Antibody design against a YsxB-like protein

Target, YsxB-like protein: MIKICIETDGYKFIGYNIFGHANFAPKGKDIVCSAVSSIAQTAILGLNEILKKNIIFEQDISLGFLKVMINNPDKDSDLIIRTMALALERLEKIYPQNISVKYNKLN

Starting antibody Fv: VH: QVQLVQSGAEVKKPGASVKVSCKASGYIPDDIFIHWVRQAPGQGLEWMGYIVLFYNRAKYNEKFKGKATMTSDTSASTAYMELSSLRSDDTAVYYCARSYFESPLLFKYWGQGTTVTVSS VL: DIVMTQSPSTLSASVGDRVTITCKASQSINKFLAWYQQKPGKAPKLLISDASRLQSGVPSRFSGSGSGTEFTLTISSLQPDDFATYFCQQYFKSPTTFGQGTKLEIK

The site lies mostly on the target's strands. Its hydrophobic side chains include Phe19, Leu63 and Phe65, which meet the antibody's heavy chain (HC), and Ile14, Ile56 and Met69, which meet the light chain (LC). Target Lys3, Glu58, Asp60 and Lys102 offer charged partners. Antibody residues always carry HC or LC, and all others belong to the target. Numbering is sequential along each chain.

All structures and outcomes here are computed predictions, and none comes from an experiment. Each trial alters the best design so far, called the baseline, and is compared with it.

1. What follows from leucine in place of HC Asp30 and histidine in place of LC Ser52? The aspartate, in CDR-H1, forms a salt bridge with target Lys3, while the serine, in CDR-L2, grazes Asn107. Result: The variant is a far poorer predicted binder, with no reliable placement on the target. Leucine cannot pair with a positive charge, which may explain the loss, though the histidine could contribute.

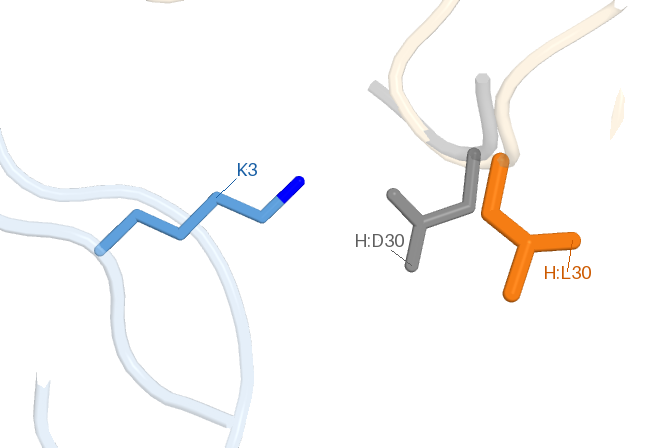
Leucine (orange) in place of HC Asp30 (gray), with target Lys3 (blue). These views use one predicted model apiece and draw its polar contacts as dashes; only those that persist from model to model count as bonds in the text.

2. How does the design fare with lysine in place of HC Leu105 and aspartate in place of LC Phe92? The CDR-H3 leucine brushes target Lys67; the CDR-L3 phenylalanine rests on Ile56, Met69 and Asn71, and its backbone hydrogen-bonds to Lys67. Result: Predicted binding is far poorer, and the complex is uncertain. Putting charge against a largely hydrophobic patch is a plausible cause.

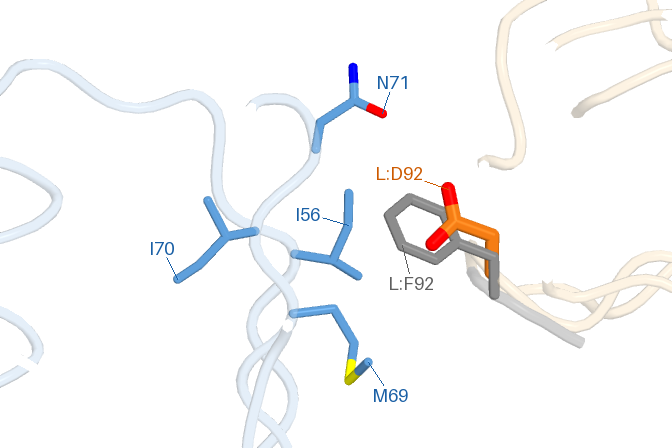
Aspartate in place of LC Phe92, with target Ile56, Met69, Ile70 and Asn71.

3. What about isoleucine in place of that same LC Phe92, together with valine in place of HC Glu102? This CDR-H3 glutamate touches target Cys5, forms a salt bridge with Lys102 and hydrogen-bonds through its backbone to Asn17. Result: The pair makes a much poorer predicted binder that cannot be confidently positioned. Valine removes the charge, and isoleucine, though hydrophobic, lacks the ring's flat face; either could be responsible.

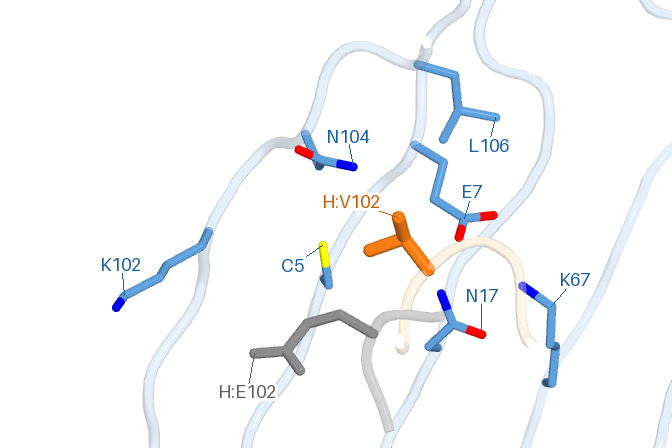
Valine in place of HC Glu102, with target residues including Cys5, Asn17 and Lys102.

4. In CDR-L1, LC Lys31 lies against target Asn107, and LC Phe32 against Ile14, Met69 and Leu106. What happens with histidine in place of the lysine and methionine in place of the phenylalanine? Result: This is a far poorer predicted binder. Without a trustworthy structure, the loss of a long, positive side chain cannot be weighed against the loss of the phenyl ring.

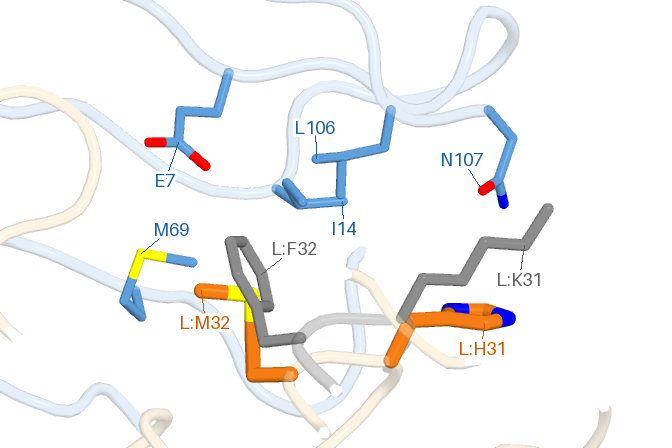
Histidine in place of LC Lys31 and methionine in place of LC Phe32, with target Glu7, Ile14, Met69, Leu106 and Asn107.

5. What comes of isoleucine in place of HC Asp31 and asparagine in place of HC Glu102? The CDR-H1 aspartate pairs with target Lys3 and touches Phe19, while the glutamate pairs with target Lys102. Result: A much poorer predicted binder emerges, with no dependable contacts. Both replacements remove an acid facing a lysine, so lost charge pairing is a likely reason.

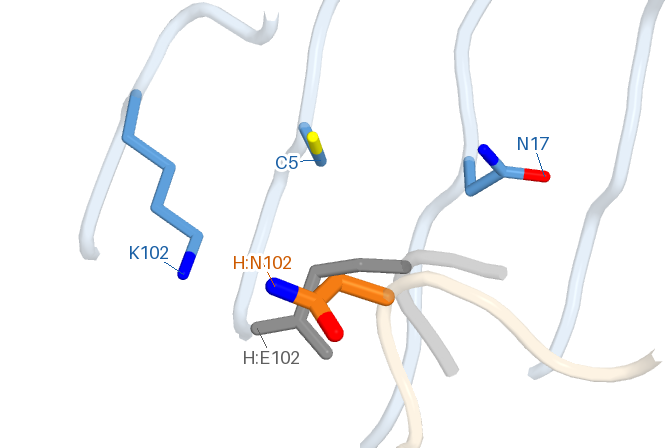
Asparagine in place of HC Glu102, with target Cys5, Asn17 and Lys102.

6. LC Lys31 touches target Asn107, and LC Arg53, in CDR-L2, hydrogen-bonds to the backbone of target Lys105. What is the effect of histidine in place of LC Lys31 and valine in place of LC Arg53? Result: Binding is predicted to be far poorer, and the antibody's position is unresolved. Valine's side chain cannot make that hydrogen bond, but the histidine, shared with trial 4, is also suspect.

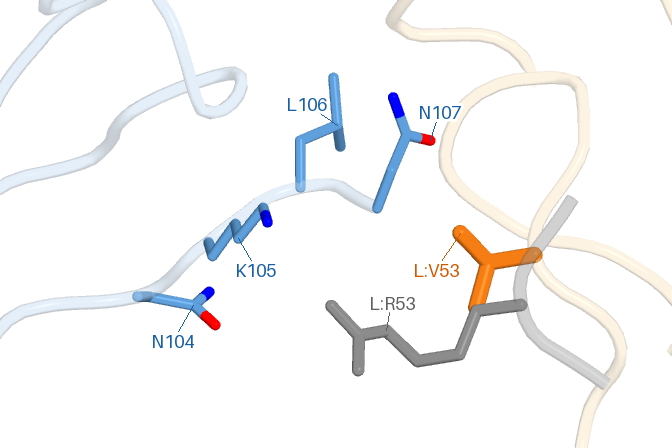
Valine in place of LC Arg53, with target Asn104, Lys105, Leu106 and Asn107.

7. How do tyrosine in place of HC Phe101 and valine in place of LC Lys93 perform? The CDR-H3 ring sits against target Lys3, Ile4, Cys5, Asn17 and Phe19, and the CDR-L3 lysine against Ile56. Result: The variant is a better predicted binder and becomes the baseline. Tyrosine keeps the ring's contacts except Asn17, and valine still meets Ile56. A compact hydrophobic residue may suit that isoleucine better than lysine does, but neither replacement can be credited alone.

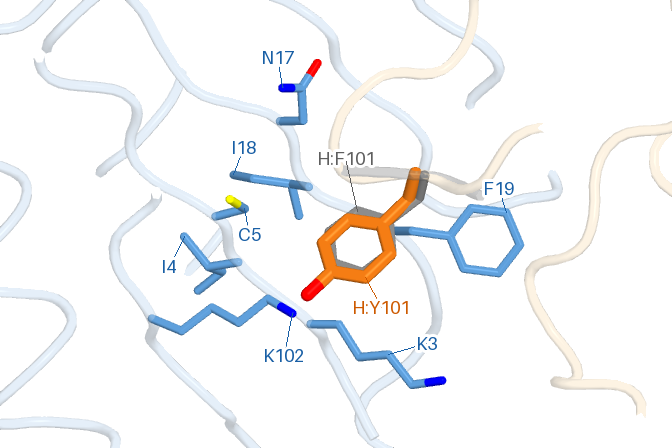
Tyrosine in place of HC Phe101, with target residues including Lys3, Ile4, Cys5, Asn17 and Phe19.

8. What do asparagine in place of HC Lys59 and isoleucine in place of HC Ser103 do? The CDR-H2 lysine forms a salt bridge with target Glu58, and the CDR-H3 serine just reaches Glu7. Result: They give a poorer predicted binder. Asparagine hydrogen-bonds to Glu58, and isoleucine only skims Asn104. A neutral hydrogen bond may be an incomplete substitute for the charge pair.

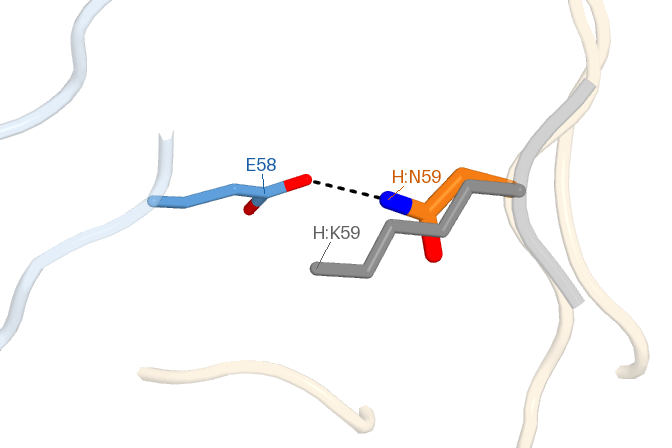
Asparagine in place of HC Lys59, with target Glu58.

9. In CDR-L1, LC Asn30 grazes target Ile14, while LC Phe32 now contacts Glu7, Ile14, Met69 and Leu106. What happens with leucine in place of each? Result: Predicted binding is about the same, and the baseline stays. LC Leu32 retains only Leu106, while LC Leu30 settles against Ile14. The new packing may offset what is lost, or the ring may matter less than its contacts suggest.

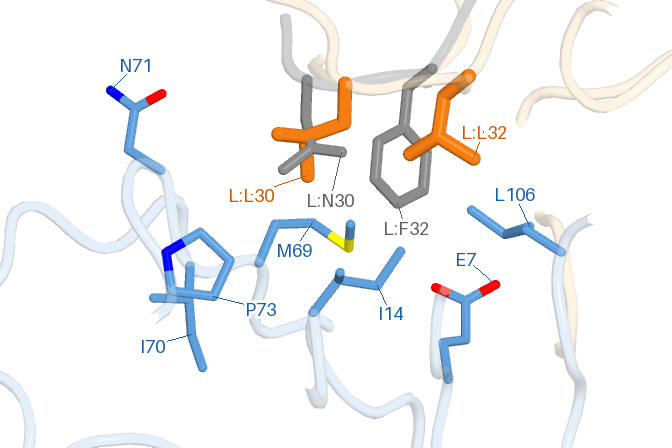
Leucine in place of both LC Asn30 and LC Phe32, with target residues including Ile14, Met69 and Leu106.

10. What follows from isoleucine in place of HC Tyr55 and asparagine in place of LC Arg53? The CDR-H2 tyrosine lies on target Phe19 and Leu63; the arginine bonds to the Lys105 backbone and touches Asn107. Result: The design is a far poorer predicted binder, lacking a credible bound arrangement. Both new side chains are shorter and may fail to reach their partners.

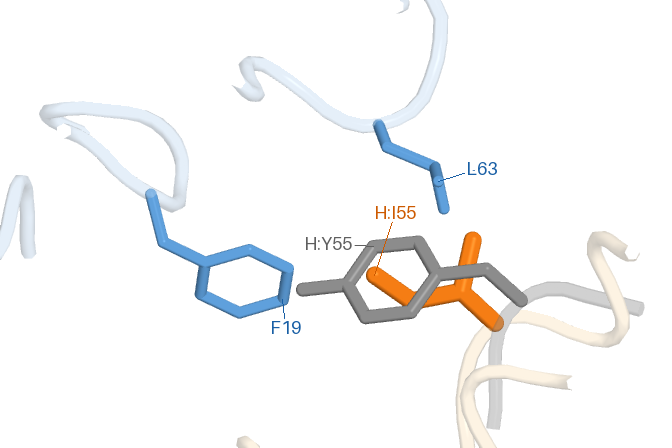
Isoleucine in place of HC Tyr55, with target Phe19 and Leu63.

11. How does the design respond to lysine in place of HC Arg57 and glutamine in place of LC Asn30? The CDR-H2 arginine pairs with target Asp60, hydrogen-bonds to Ser62 and touches Leu63; the asparagine brushes Ile14. Result: It becomes a poorer predicted binder. Lysine keeps only the Leu63 contact, while glutamine gains a hydrogen bond to the Ile70 backbone. Arginine's broad guanidinium group probably engages Asp60 and Ser62 in a way that charge alone cannot reproduce.

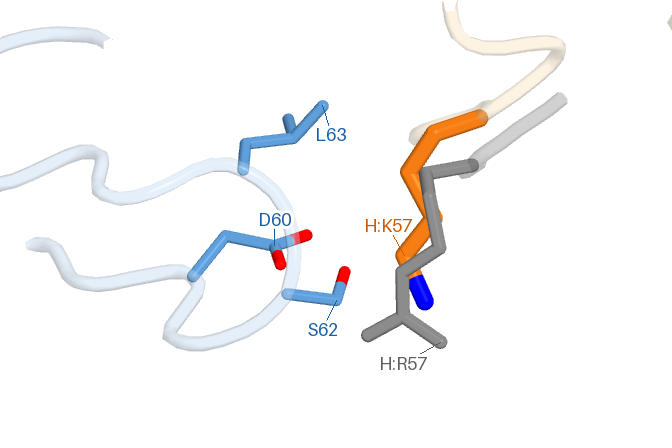
Lysine in place of HC Arg57, with target Asp60, Ser62 and Leu63.

12. What about asparagine in place of HC Asp30 and alanine in place of HC Val52? The aspartate pairs with target Lys3, and the CDR-H2 valine nestles against Phe19 and Leu63. Result: Predicted binding is much poorer, with no reliable complex. Asparagine keeps the shape but drops the charge, and alanine may leave a gap in the hydrophobic packing.

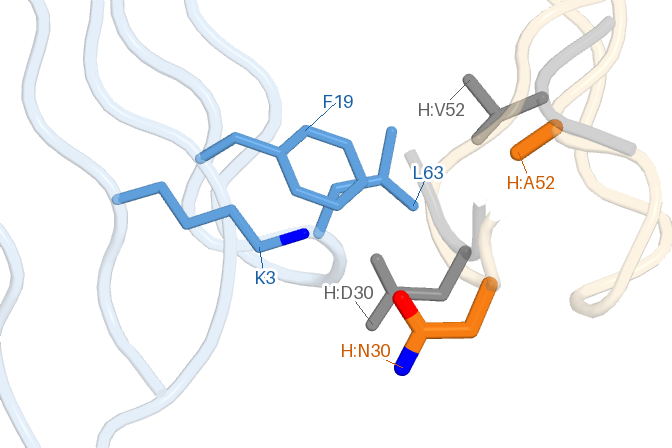
Asparagine in place of HC Asp30 and alanine in place of HC Val52, with target Lys3, Phe19 and Leu63.

13. LC Arg53 contacts target Asn107 and the Lys105 backbone, and LC Val93 rests on Ile56. What comes of alanine in place of the arginine and tyrosine in place of the valine? Result: Together they make a far poorer predicted binder whose placement is uncertain. The missing hydrogen bond, crowding by the larger tyrosine, or both could account for it.

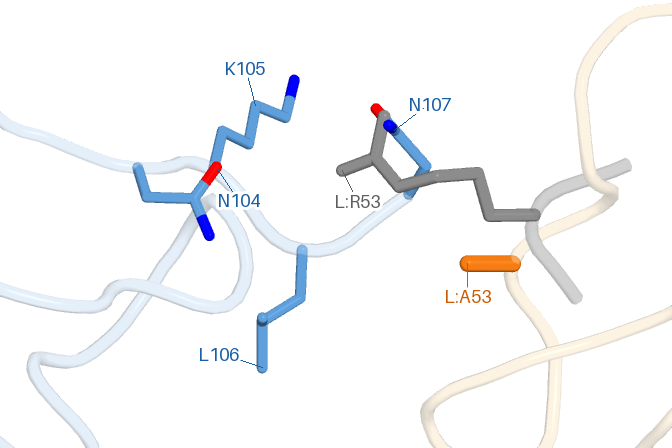
Alanine in place of LC Arg53, with target Asn104, Lys105, Leu106 and Asn107.

14. What is the effect of lysine in place of HC Tyr101 and serine in place of LC Arg53? The tyrosine covers target Lys3, Ile4, Cys5 and Phe19, and the arginine reaches Lys105 and Asn107. Result: The variant is a much poorer predicted binder, and its contacts cannot be trusted. The new lysine trades a ring for a positive charge that target Lys3 may repel, while serine lacks arginine's reach.

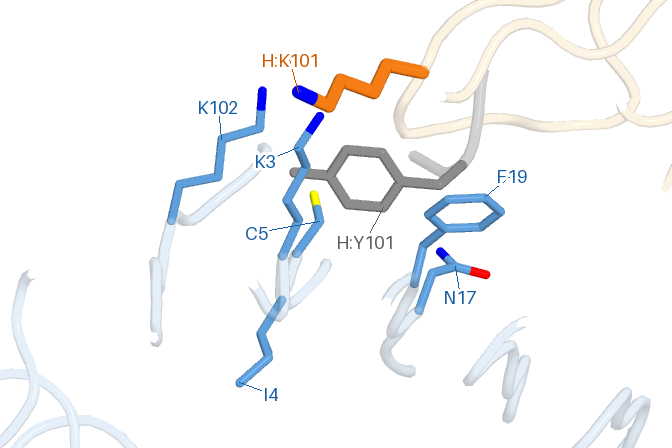
Lysine in place of HC Tyr101, with target residues including Lys3, Ile4, Cys5 and Phe19.

15. How do glutamate in place of HC Tyr100 and isoleucine in place of LC Asp50 fare? The CDR-H3 tyrosine has no consistent target contact, and the CDR-L2 aspartate lies against Leu106. Result: This better predicted binder becomes the baseline. Glutamate also lacks a steady partner, and isoleucine lightly touches Thr8, Asp9 and Ile14. Elsewhere, LC Lys31 gains a salt bridge with Asp9, and LC Asn30 bonds to the Ile70 backbone and meets Asn71, while LC Phe92 loses its backbone bond to Lys67. Removing an acid near Asp9 may let the light chain settle differently, though the glutamate could also contribute.

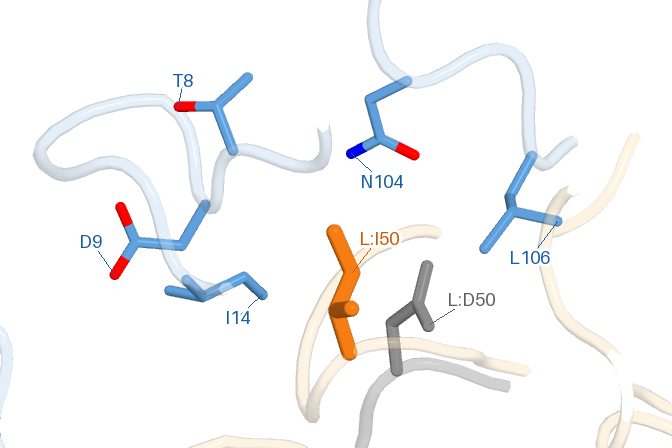
Isoleucine in place of LC Asp50, with target Thr8, Asp9, Ile14, Asn104 and Leu106.

16. What happens with isoleucine in place of HC Tyr55 and tyrosine in place of LC Lys31? HC Tyr55 rests on target Phe19 and Leu63, and the lysine now pairs with Asp9. Result: Binding is predicted to be far poorer, without a settled orientation. The salt bridge cannot survive, and the isoleucine repeats a replacement from trial 10, so both are plausible causes.

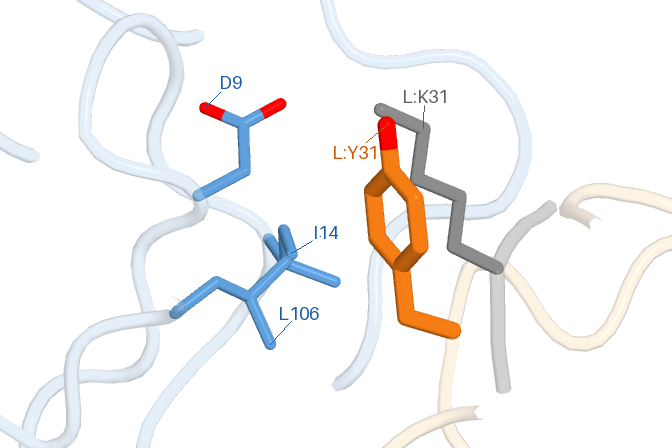
Tyrosine in place of LC Lys31, with target Asp9, Ile14 and Leu106.

17. What do asparagine in place of HC Asp30 and glycine in place of HC Tyr101 do? The aspartate pairs with target Lys3, and the tyrosine now contacts Lys3, Ile4, Cys5, Asn17, Phe19 and Lys102. Result: They yield a far poorer predicted binder with no convincing fit. Glycine removes the whole side chain and may loosen CDR-H3, possibly compounding the lost charge.

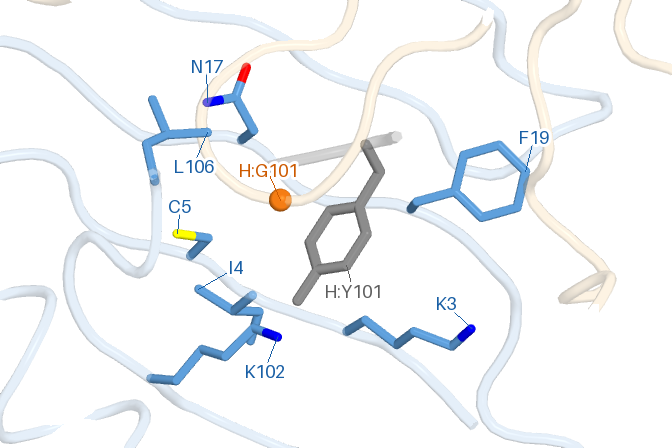
Glycine in place of HC Tyr101, with target residues including Lys3, Cys5, Phe19 and Lys102.

18. What follows from serine in place of HC Pro29 and lysine in place of LC Tyr91? The CDR-H1 proline has no steady partner on the target, and the CDR-L3 tyrosine grazes Met69. Result: The variant is a far better predicted binder, and both replacements are kept. Serine just reaches Lys3, the new lysine only brushes Met69, and HC Tyr101 loses its contact with Asn17. These contacts do not explain the gain; altered loop shape or flexibility is one possibility.

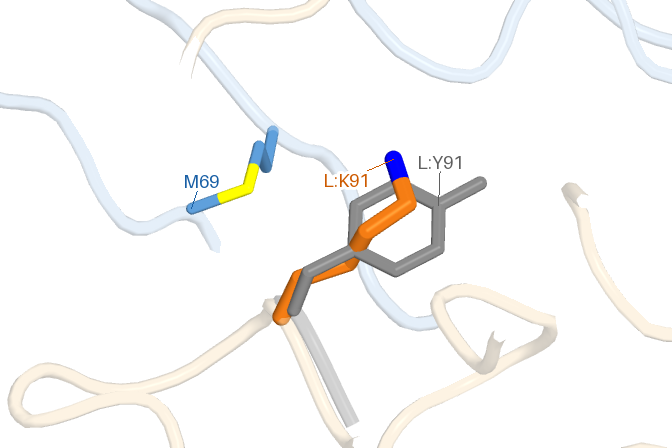
Lysine in place of LC Tyr91, with target Met69.

The best design overall comes from trial 18 and is a far better predicted binder than the start. It carries HC Ser29, HC Glu100, HC Tyr101, LC Ile50, LC Lys91 and LC Val93.

Final sequence: VH: QVQLVQSGAEVKKPGASVKVSCKASGYISDDIFIHWVRQAPGQGLEWMGYIVLFYNRAKYNEKFKGKATMTSDTSASTAYMELSSLRSDDTAVYYCARSEYESPLLFKYWGQGTTVTVSS VL: DIVMTQSPSTLSASVGDRVTITCKASQSINKFLAWYQQKPGKAPKLLISIASRLQSGVPSRFSGSGSGTEFTLTISSLQPDDFATYFCQQKFVSPTTFGQGTKLEIK

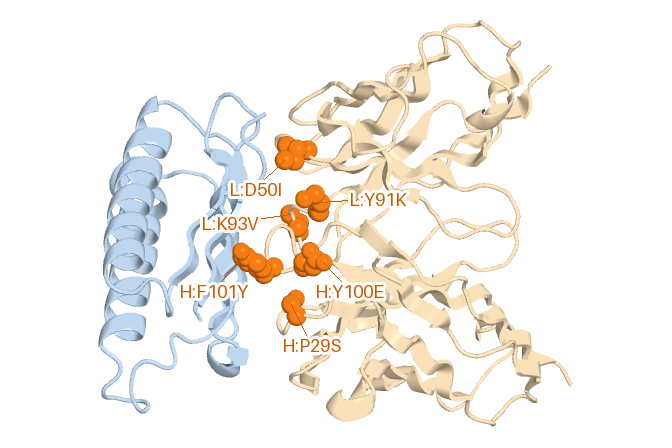
The final complex, with the target pale blue, the antibody pale orange and side chains that differ from the start as orange spheres.

The predictions favor hydrophobic packing supported by matched charges. Aromatic rings at HC 55 and HC 101, with valine at HC 52, cover the region around target Phe19, while LC Phe92 covers Ile56 and Met69. Acids suit HC 30 and HC 31, facing target Lys3, and HC 102, facing target Lys102. Arginine is favored at HC 57 for Asp60 and Ser62, lysine at HC 59 for Glu58, and lysine at LC 31 for Asp9. LC Arg53 reaches the target backbone, at Thr8 in the final design, and every variant lacking it is a far poorer predicted binder. HC Phe33, HC Tyr50, HC Pro104 and LC Ser28 also make contacts but are untested.

The modelled gains come with replacements that retain the ring at HC 101, put aliphatic side chains at LC 50 and LC 93, or alter positions with little direct contact. Because replacements always come in pairs, each single-position preference remains an inference. On that evidence, the predictions favor designs that avoid neutralizing the salt bridges, shrinking the side chains around target Phe19, or putting charge in place of the rings at HC 101 and LC 92.